Scientist: The target is a DUF3850 domain-containing protein: MERLTSANSQKSSAHSRGEEPRQPLVHRVKSWPHLFEATLSGAKTHDMRRATDRDYQVGDILCLEEFEPGSGAYTGRELKLRITYVTSAEFPCALSGEGLSEGYCILSIKPVASDN

The starting antibody Fv, numbered sequentially along each chain, is: VH: DVQLQESGPSLVKPSQTLSLTCSVTGDSITRAGWSWIRKFPGNRLEYMGYVSNTGSSNYNPSLKSRISITRDTSKNQYYLDLNSVTTEDTATYYCANNHFAYWGQGTLVTVSA VL: DIVLTQSPATLSVTPGNSVSLSCRASQSVEKALHWYQQKSHESPRLLIKAASTRESGIPSRFSGSGSGTDFTLSINSVETEDFGMYFCQQTDERPVTFGGGTKLEIK

Colleague: All structures and binding effects here are computational predictions, not experimental measurements.

Scientist: What does the first step, heavy N53→D, do?

Colleague: Heavy N53, in CDR-H2, rests against target R77 and hydrogen-bonds to the backbones of target G76 and E78. With aspartate, predicted binding is much stronger, and this becomes the baseline. The contacts stay the same, so the gain may come from placing a negative charge beside positive R77.

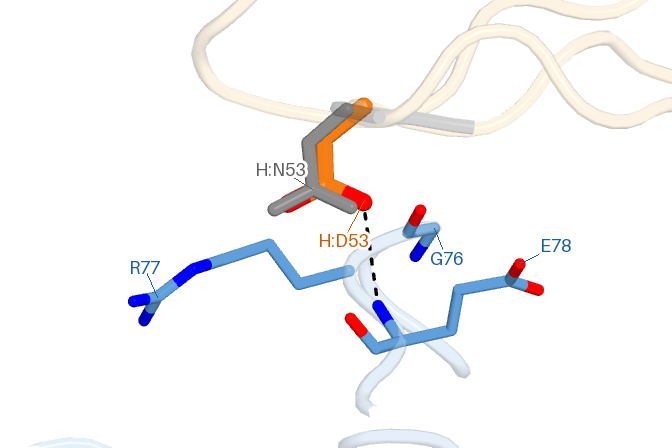
Heavy N53→D near target G76, R77 and E78, with the old side chain gray, the new one orange and target residues blue. These views use one predicted model apiece and draw its polar contacts as dashes; the discussion ignores those that don't recur across predictions.

Scientist: What about light H34→W?

Colleague: This CDR-L1 histidine lies against target G72 and hydrogen-bonds to its backbone. Tryptophan is expected to reduce affinity, so histidine stays. The hydrogen bond moves to target S71, and packing shifts to S71 and A73, suggesting that the larger ring fits poorly beside G72.

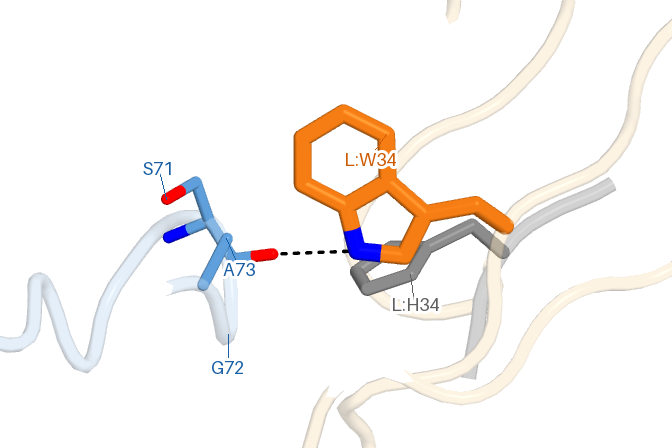
Light H34→W with target S71, G72 and A73.

Scientist: And light V96→F, in CDR-L3?

Colleague: The valine has no consistent contact with the target. The variant is predicted to bind more tightly and becomes the baseline. Phenylalanine reaches target Y74, probably adding aromatic packing across a gap that valine cannot span.

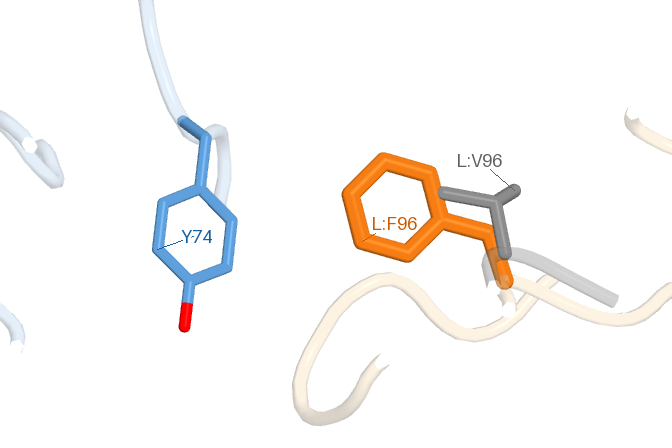
Light V96→F with target Y74.

Scientist: How does light T53→S fare?

Colleague: This CDR-L2 threonine only grazes target G70. Predicted binding is about the same, and the baseline stands. Serine makes no lasting contact, but there is apparently little to lose here.

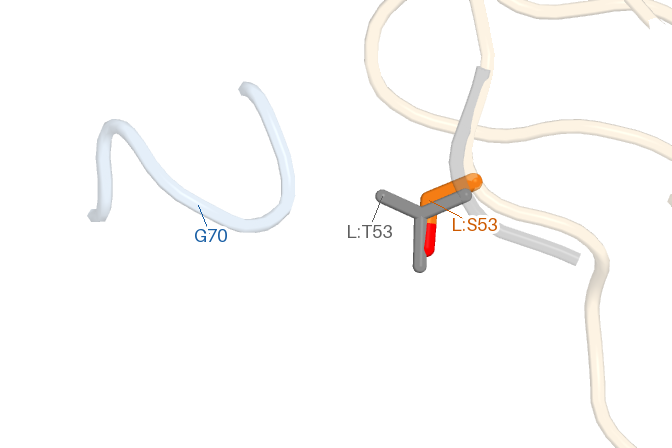
Light T53→S with target G70.

Scientist: What happens with heavy G33→A?

Colleague: Heavy G33, in CDR-H1, shares a backbone-to-backbone hydrogen bond with target T75. Alanine is predicted to destabilize the complex greatly, so glycine stays. Alanine meets target G76, but the T75 bond disappears and heavy H99 leaves target A73, although heavy N98 gains bonds to the target backbone. Even a methyl group seems to obstruct the close approach of the two backbones.

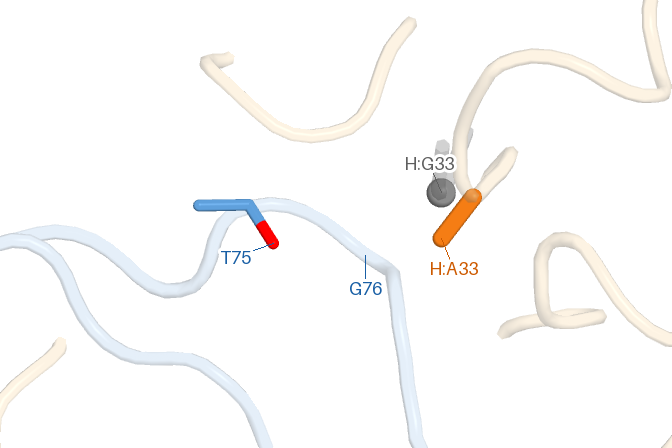
Heavy G33→A with target T75 and G76.

Scientist: And heavy G33→L, replacing that same partner of target T75?

Colleague: Predicted binding is far weaker than the baseline's, and leucine is dropped. It presses on target G76 without bonding to T75. Heavy Y50, S52 and D53 also lose contacts with target E65, E78 and G76, respectively, as though the bulk pushes CDR-H2 away.

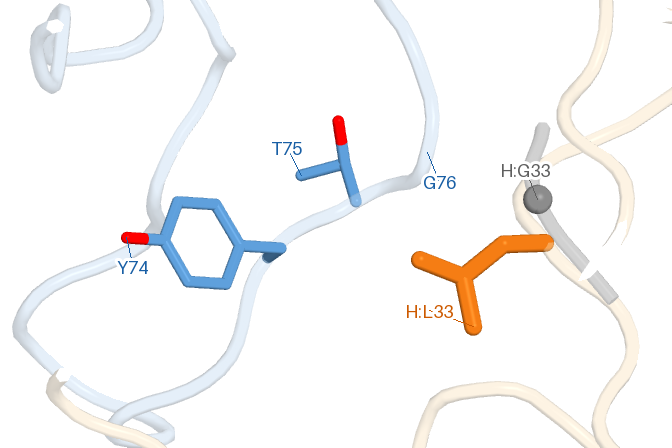
Heavy G33→L with target Y74, T75 and G76.

Scientist: What does heavy D53→R do?

Colleague: The aspartate lies along target G76, R77 and E78. Arginine is expected to reduce affinity sharply and is not kept. The complex cannot be modelled reliably, so repulsion from target R77 is only a plausible explanation.

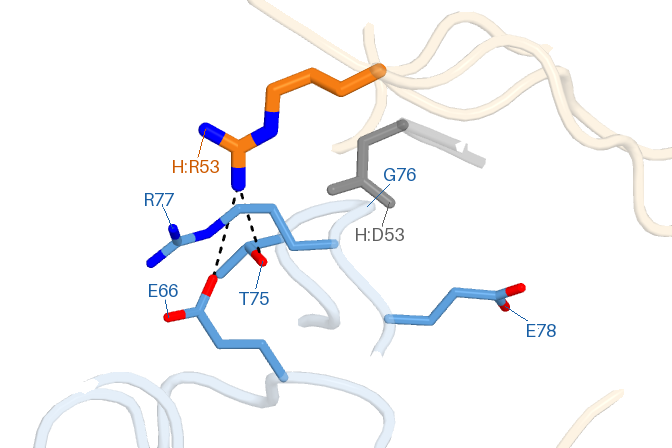
Heavy D53→R with target E66, T75, G76, R77 and E78.

Scientist: What about heavy D53→Y + heavy H99→R + light K49→Q?

Colleague: Heavy D53 holds target G76 through E78. Heavy H99, in CDR-H3, hydrogen-bonds to target E68 and touches A73 and T75, while light framework residue K49 meets target S71. This combination is predicted to bind much more weakly, leaving the baseline unchanged. No dependable arrangement emerges, and the loss cannot be assigned to one replacement.

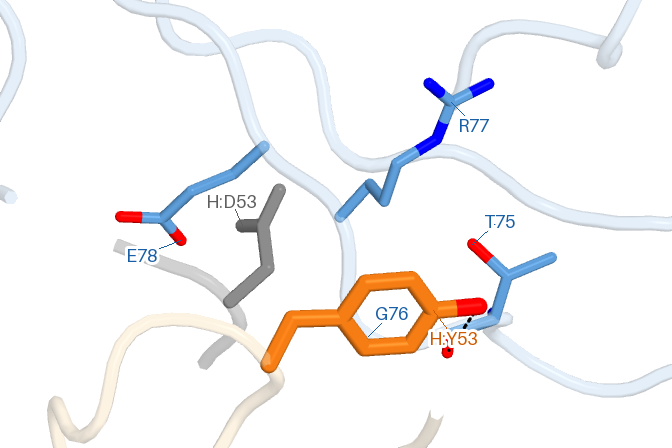
Heavy D53→Y with target T75, G76, R77 and E78.

Scientist: And heavy D53→S alone?

Colleague: Aspartate bonds to the backbone on either side of target R77. With serine, predicted binding is weaker, so aspartate remains. Serine keeps the contacts with target G76 and R77 but lacks both the E78 backbone bond and the negative charge, either of which could matter.

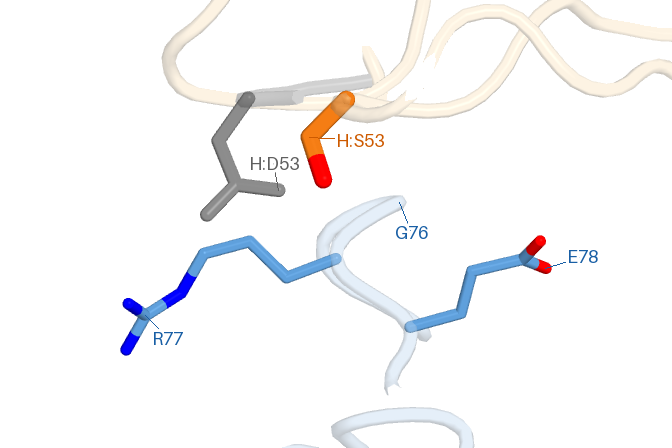
Heavy D53→S with target G76, R77 and E78.

Scientist: How does heavy G33→D + heavy D53→I + heavy S56→Y turn out?

Colleague: The first two positions hold the target backbone from T75 to E78, and heavy S56, in CDR-H2, hydrogen-bonds to E78. Together the replacements are predicted to destabilize the complex severely, and none is retained. The new contacts are too uncertain to describe. Losing the glycine and aspartate probably contributes, given the earlier steps, but tyrosine's own effect is unknown.

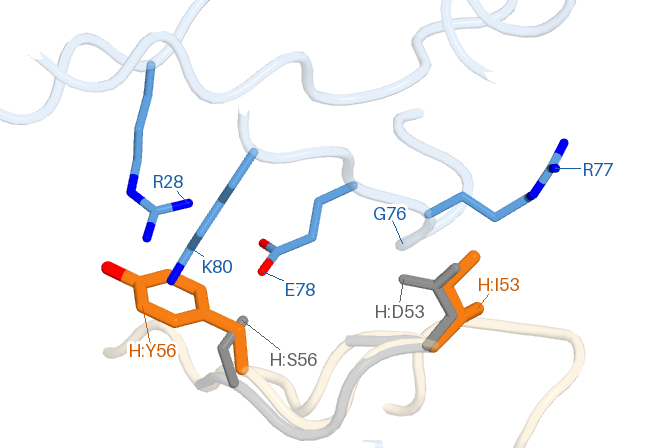
Heavy D53→I and heavy S56→Y, overlaid on the baseline's binding arrangement, with target R28, G76, R77, E78 and K80.

Scientist: What about heavy D53→E, in that same spot beside target R77?

Colleague: Glutamate is expected to reduce affinity greatly, so the baseline holds. It keeps the backbone bond to target G76 and lies against G76 and R77, but loses the bond to E78's backbone. Charge alone appears insufficient, and the longer side chain probably misplaces the carboxylate.

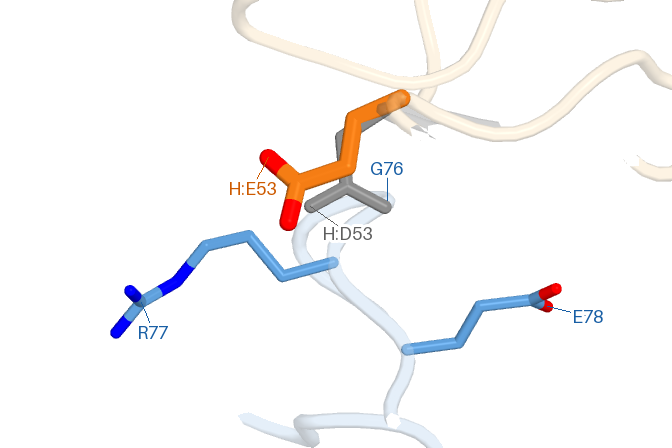
Heavy D53→E with target G76, R77 and E78.

Scientist: What follows from light D92→G?

Colleague: This CDR-L3 aspartate engages target K30 through a salt bridge and a backbone hydrogen bond. Predicted binding hardly changes, and aspartate stays. Glycine preserves the backbone bond, while the salt bridge and heavy Y50's bond to target E65 disappear. The salt bridge may add little, as is common when water competes for the charges.

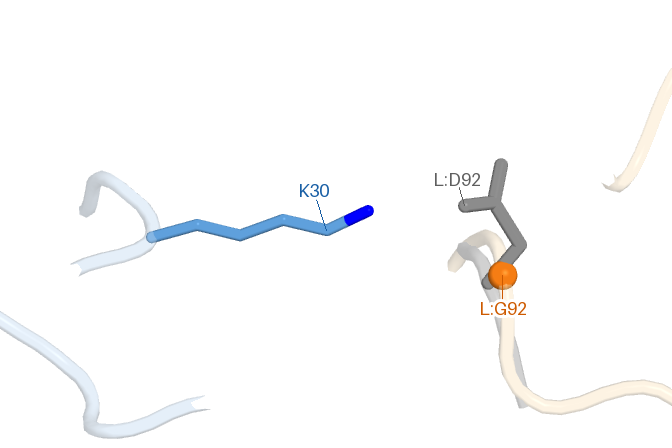
Light D92→G with target K30.

Scientist: And heavy N58→F + heavy N98→D + light A32→T?

Colleague: Heavy N58, in CDR-H2, skims target R28, and heavy N98, in CDR-H3, rests on target T75. Light A32, in CDR-L1, brushes target F67 and G72. The variant is predicted to bind far more weakly and is set aside. Both heavy positions keep their contacts, and threonine meets F67 and G72 more fully, so the contacts do not explain the loss. Burying a charge at heavy 98 could be costly, but this step does not isolate it.

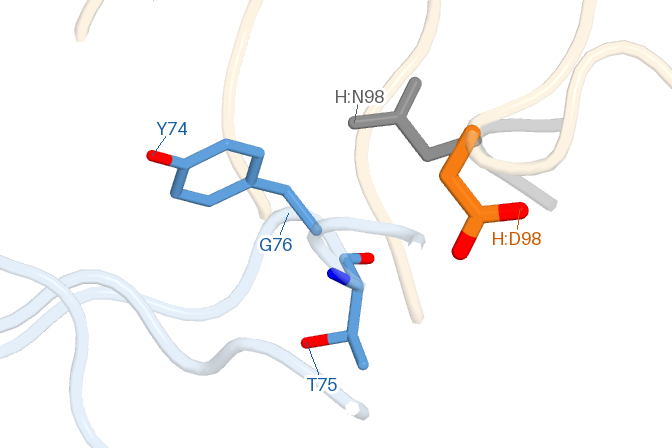
Heavy N98→D with target Y74, T75 and G76.

Scientist: What does heavy S52→G change?

Colleague: This CDR-H2 serine sits against target E78. Expected affinity is essentially unchanged, as is the baseline. Glycine merely brushes target G76, and heavy Y50 loses its bond to target E65, suggesting that neither that bond nor the serine side chain is essential.

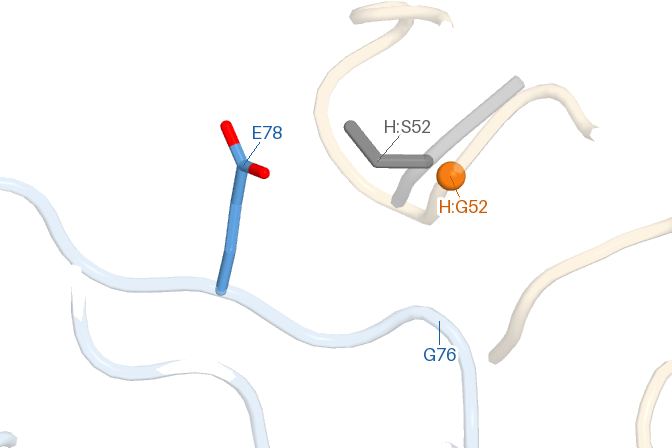
Heavy S52→G with target G76 and E78.

Scientist: How about heavy R31→Y + heavy S52→A + light R94→K?

Colleague: Heavy R31, in CDR-H1, grazes target R77, and heavy S52 contacts target E78. Light R94, in CDR-L3, forms a salt bridge with target E65 and leans on Y74. The combination is predicted to stabilize the complex and becomes the baseline.

Each new residue keeps those contacts. Heavy Y50 trades its bond to target E65 for packing against G76, heavy T54 meets target E78, and heavy N98 bonds to target Y74's backbone. A subtly better fit or less positive charge near target R77 might help, but no single replacement can take the credit.

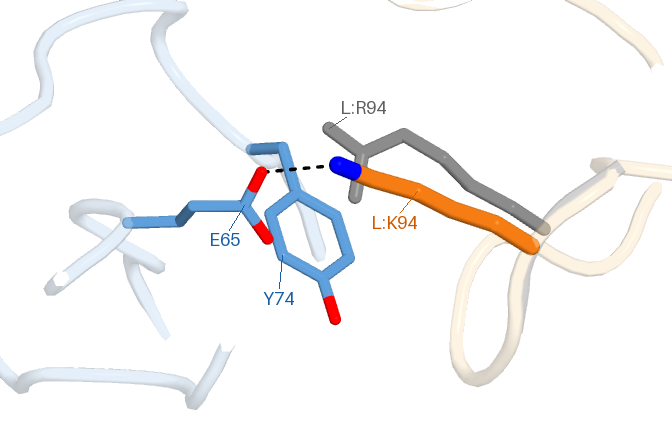
Light R94→K with target E65 and Y74.

Scientist: And heavy Y31→Q?

Colleague: The tyrosine has only marginal contact with target R77. Predicted binding is similar with glutamine, so tyrosine stays. Glutamine is equally peripheral, which suggests that the aromatic ring is unnecessary.

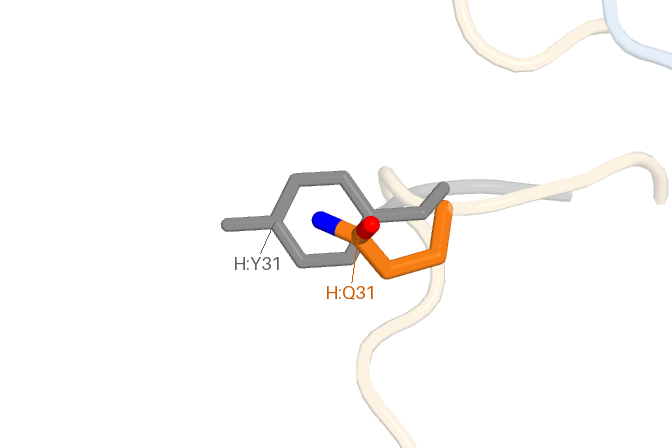
Heavy Y31→Q, with no target residue near enough to be drawn.

Scientist: What happens with heavy G33→P?

Colleague: The baseline's glycine still bonds to target T75's backbone. Proline is predicted to destabilize the complex greatly and is dropped. It touches target T75 and G76, but that bond is gone, as are heavy D53's bonds to target G76 and E78 and heavy A52's packing against E78. Proline lacks a backbone NH, though the alanine and leucine results point to crowding as the shared problem.

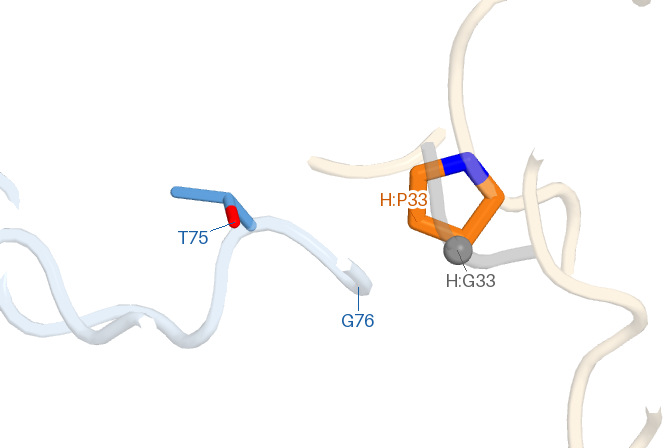
Heavy G33→P with target T75 and G76.

Scientist: Which design is best overall?

Colleague: It carries heavy R31→Y + heavy S52→A + heavy N53→D + light R94→K + light V96→F. It is predicted to bind much more tightly than the starting antibody, with a confidently modelled interface. Its sequence is: VH: DVQLQESGPSLVKPSQTLSLTCSVTGDSITYAGWSWIRKFPGNRLEYMGYVADTGSSNYNPSLKSRISITRDTSKNQYYLDLNSVTTEDTATYYCANNHFAYWGQGTLVTVSA VL: DIVLTQSPATLSVTPGNSVSLSCRASQSVEKALHWYQQKSHESPRLLIKAASTRESGIPSRFSGSGSGTDFTLSINSVETEDFGMYFCQQTDEKPFTFGGGTKLEIK

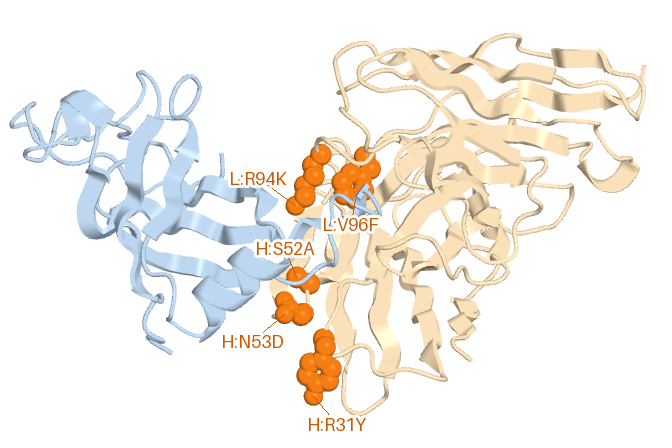
The whole final complex, with the target pale blue, the binder pale orange and side chains that differ from the start as orange spheres.

Scientist: So what does this target want from a binder?

Colleague: The predictions favor a close fit along target S71 to E78, with hydrogen bonds to its backbone. That means glycine at heavy 33 against target T75, a short, negative aspartate at heavy 53 beside target R77, and histidine rather than tryptophan at light 34 against target G72. They also favor phenylalanine at light 96 to reach target Y74.

Around that core, the best design has a small residue at heavy 52, hydroxyls at heavy 54 and 56 for target E78, heavy H99 for target E68, and a positive residue at light 94 for target E65, though their separate importance is unproven. Heavy 31, light 53 and light 92 appear more tolerant. The predictions argue against adding a side chain at heavy 33, enlarging light 34, or changing the length or charge of heavy D53.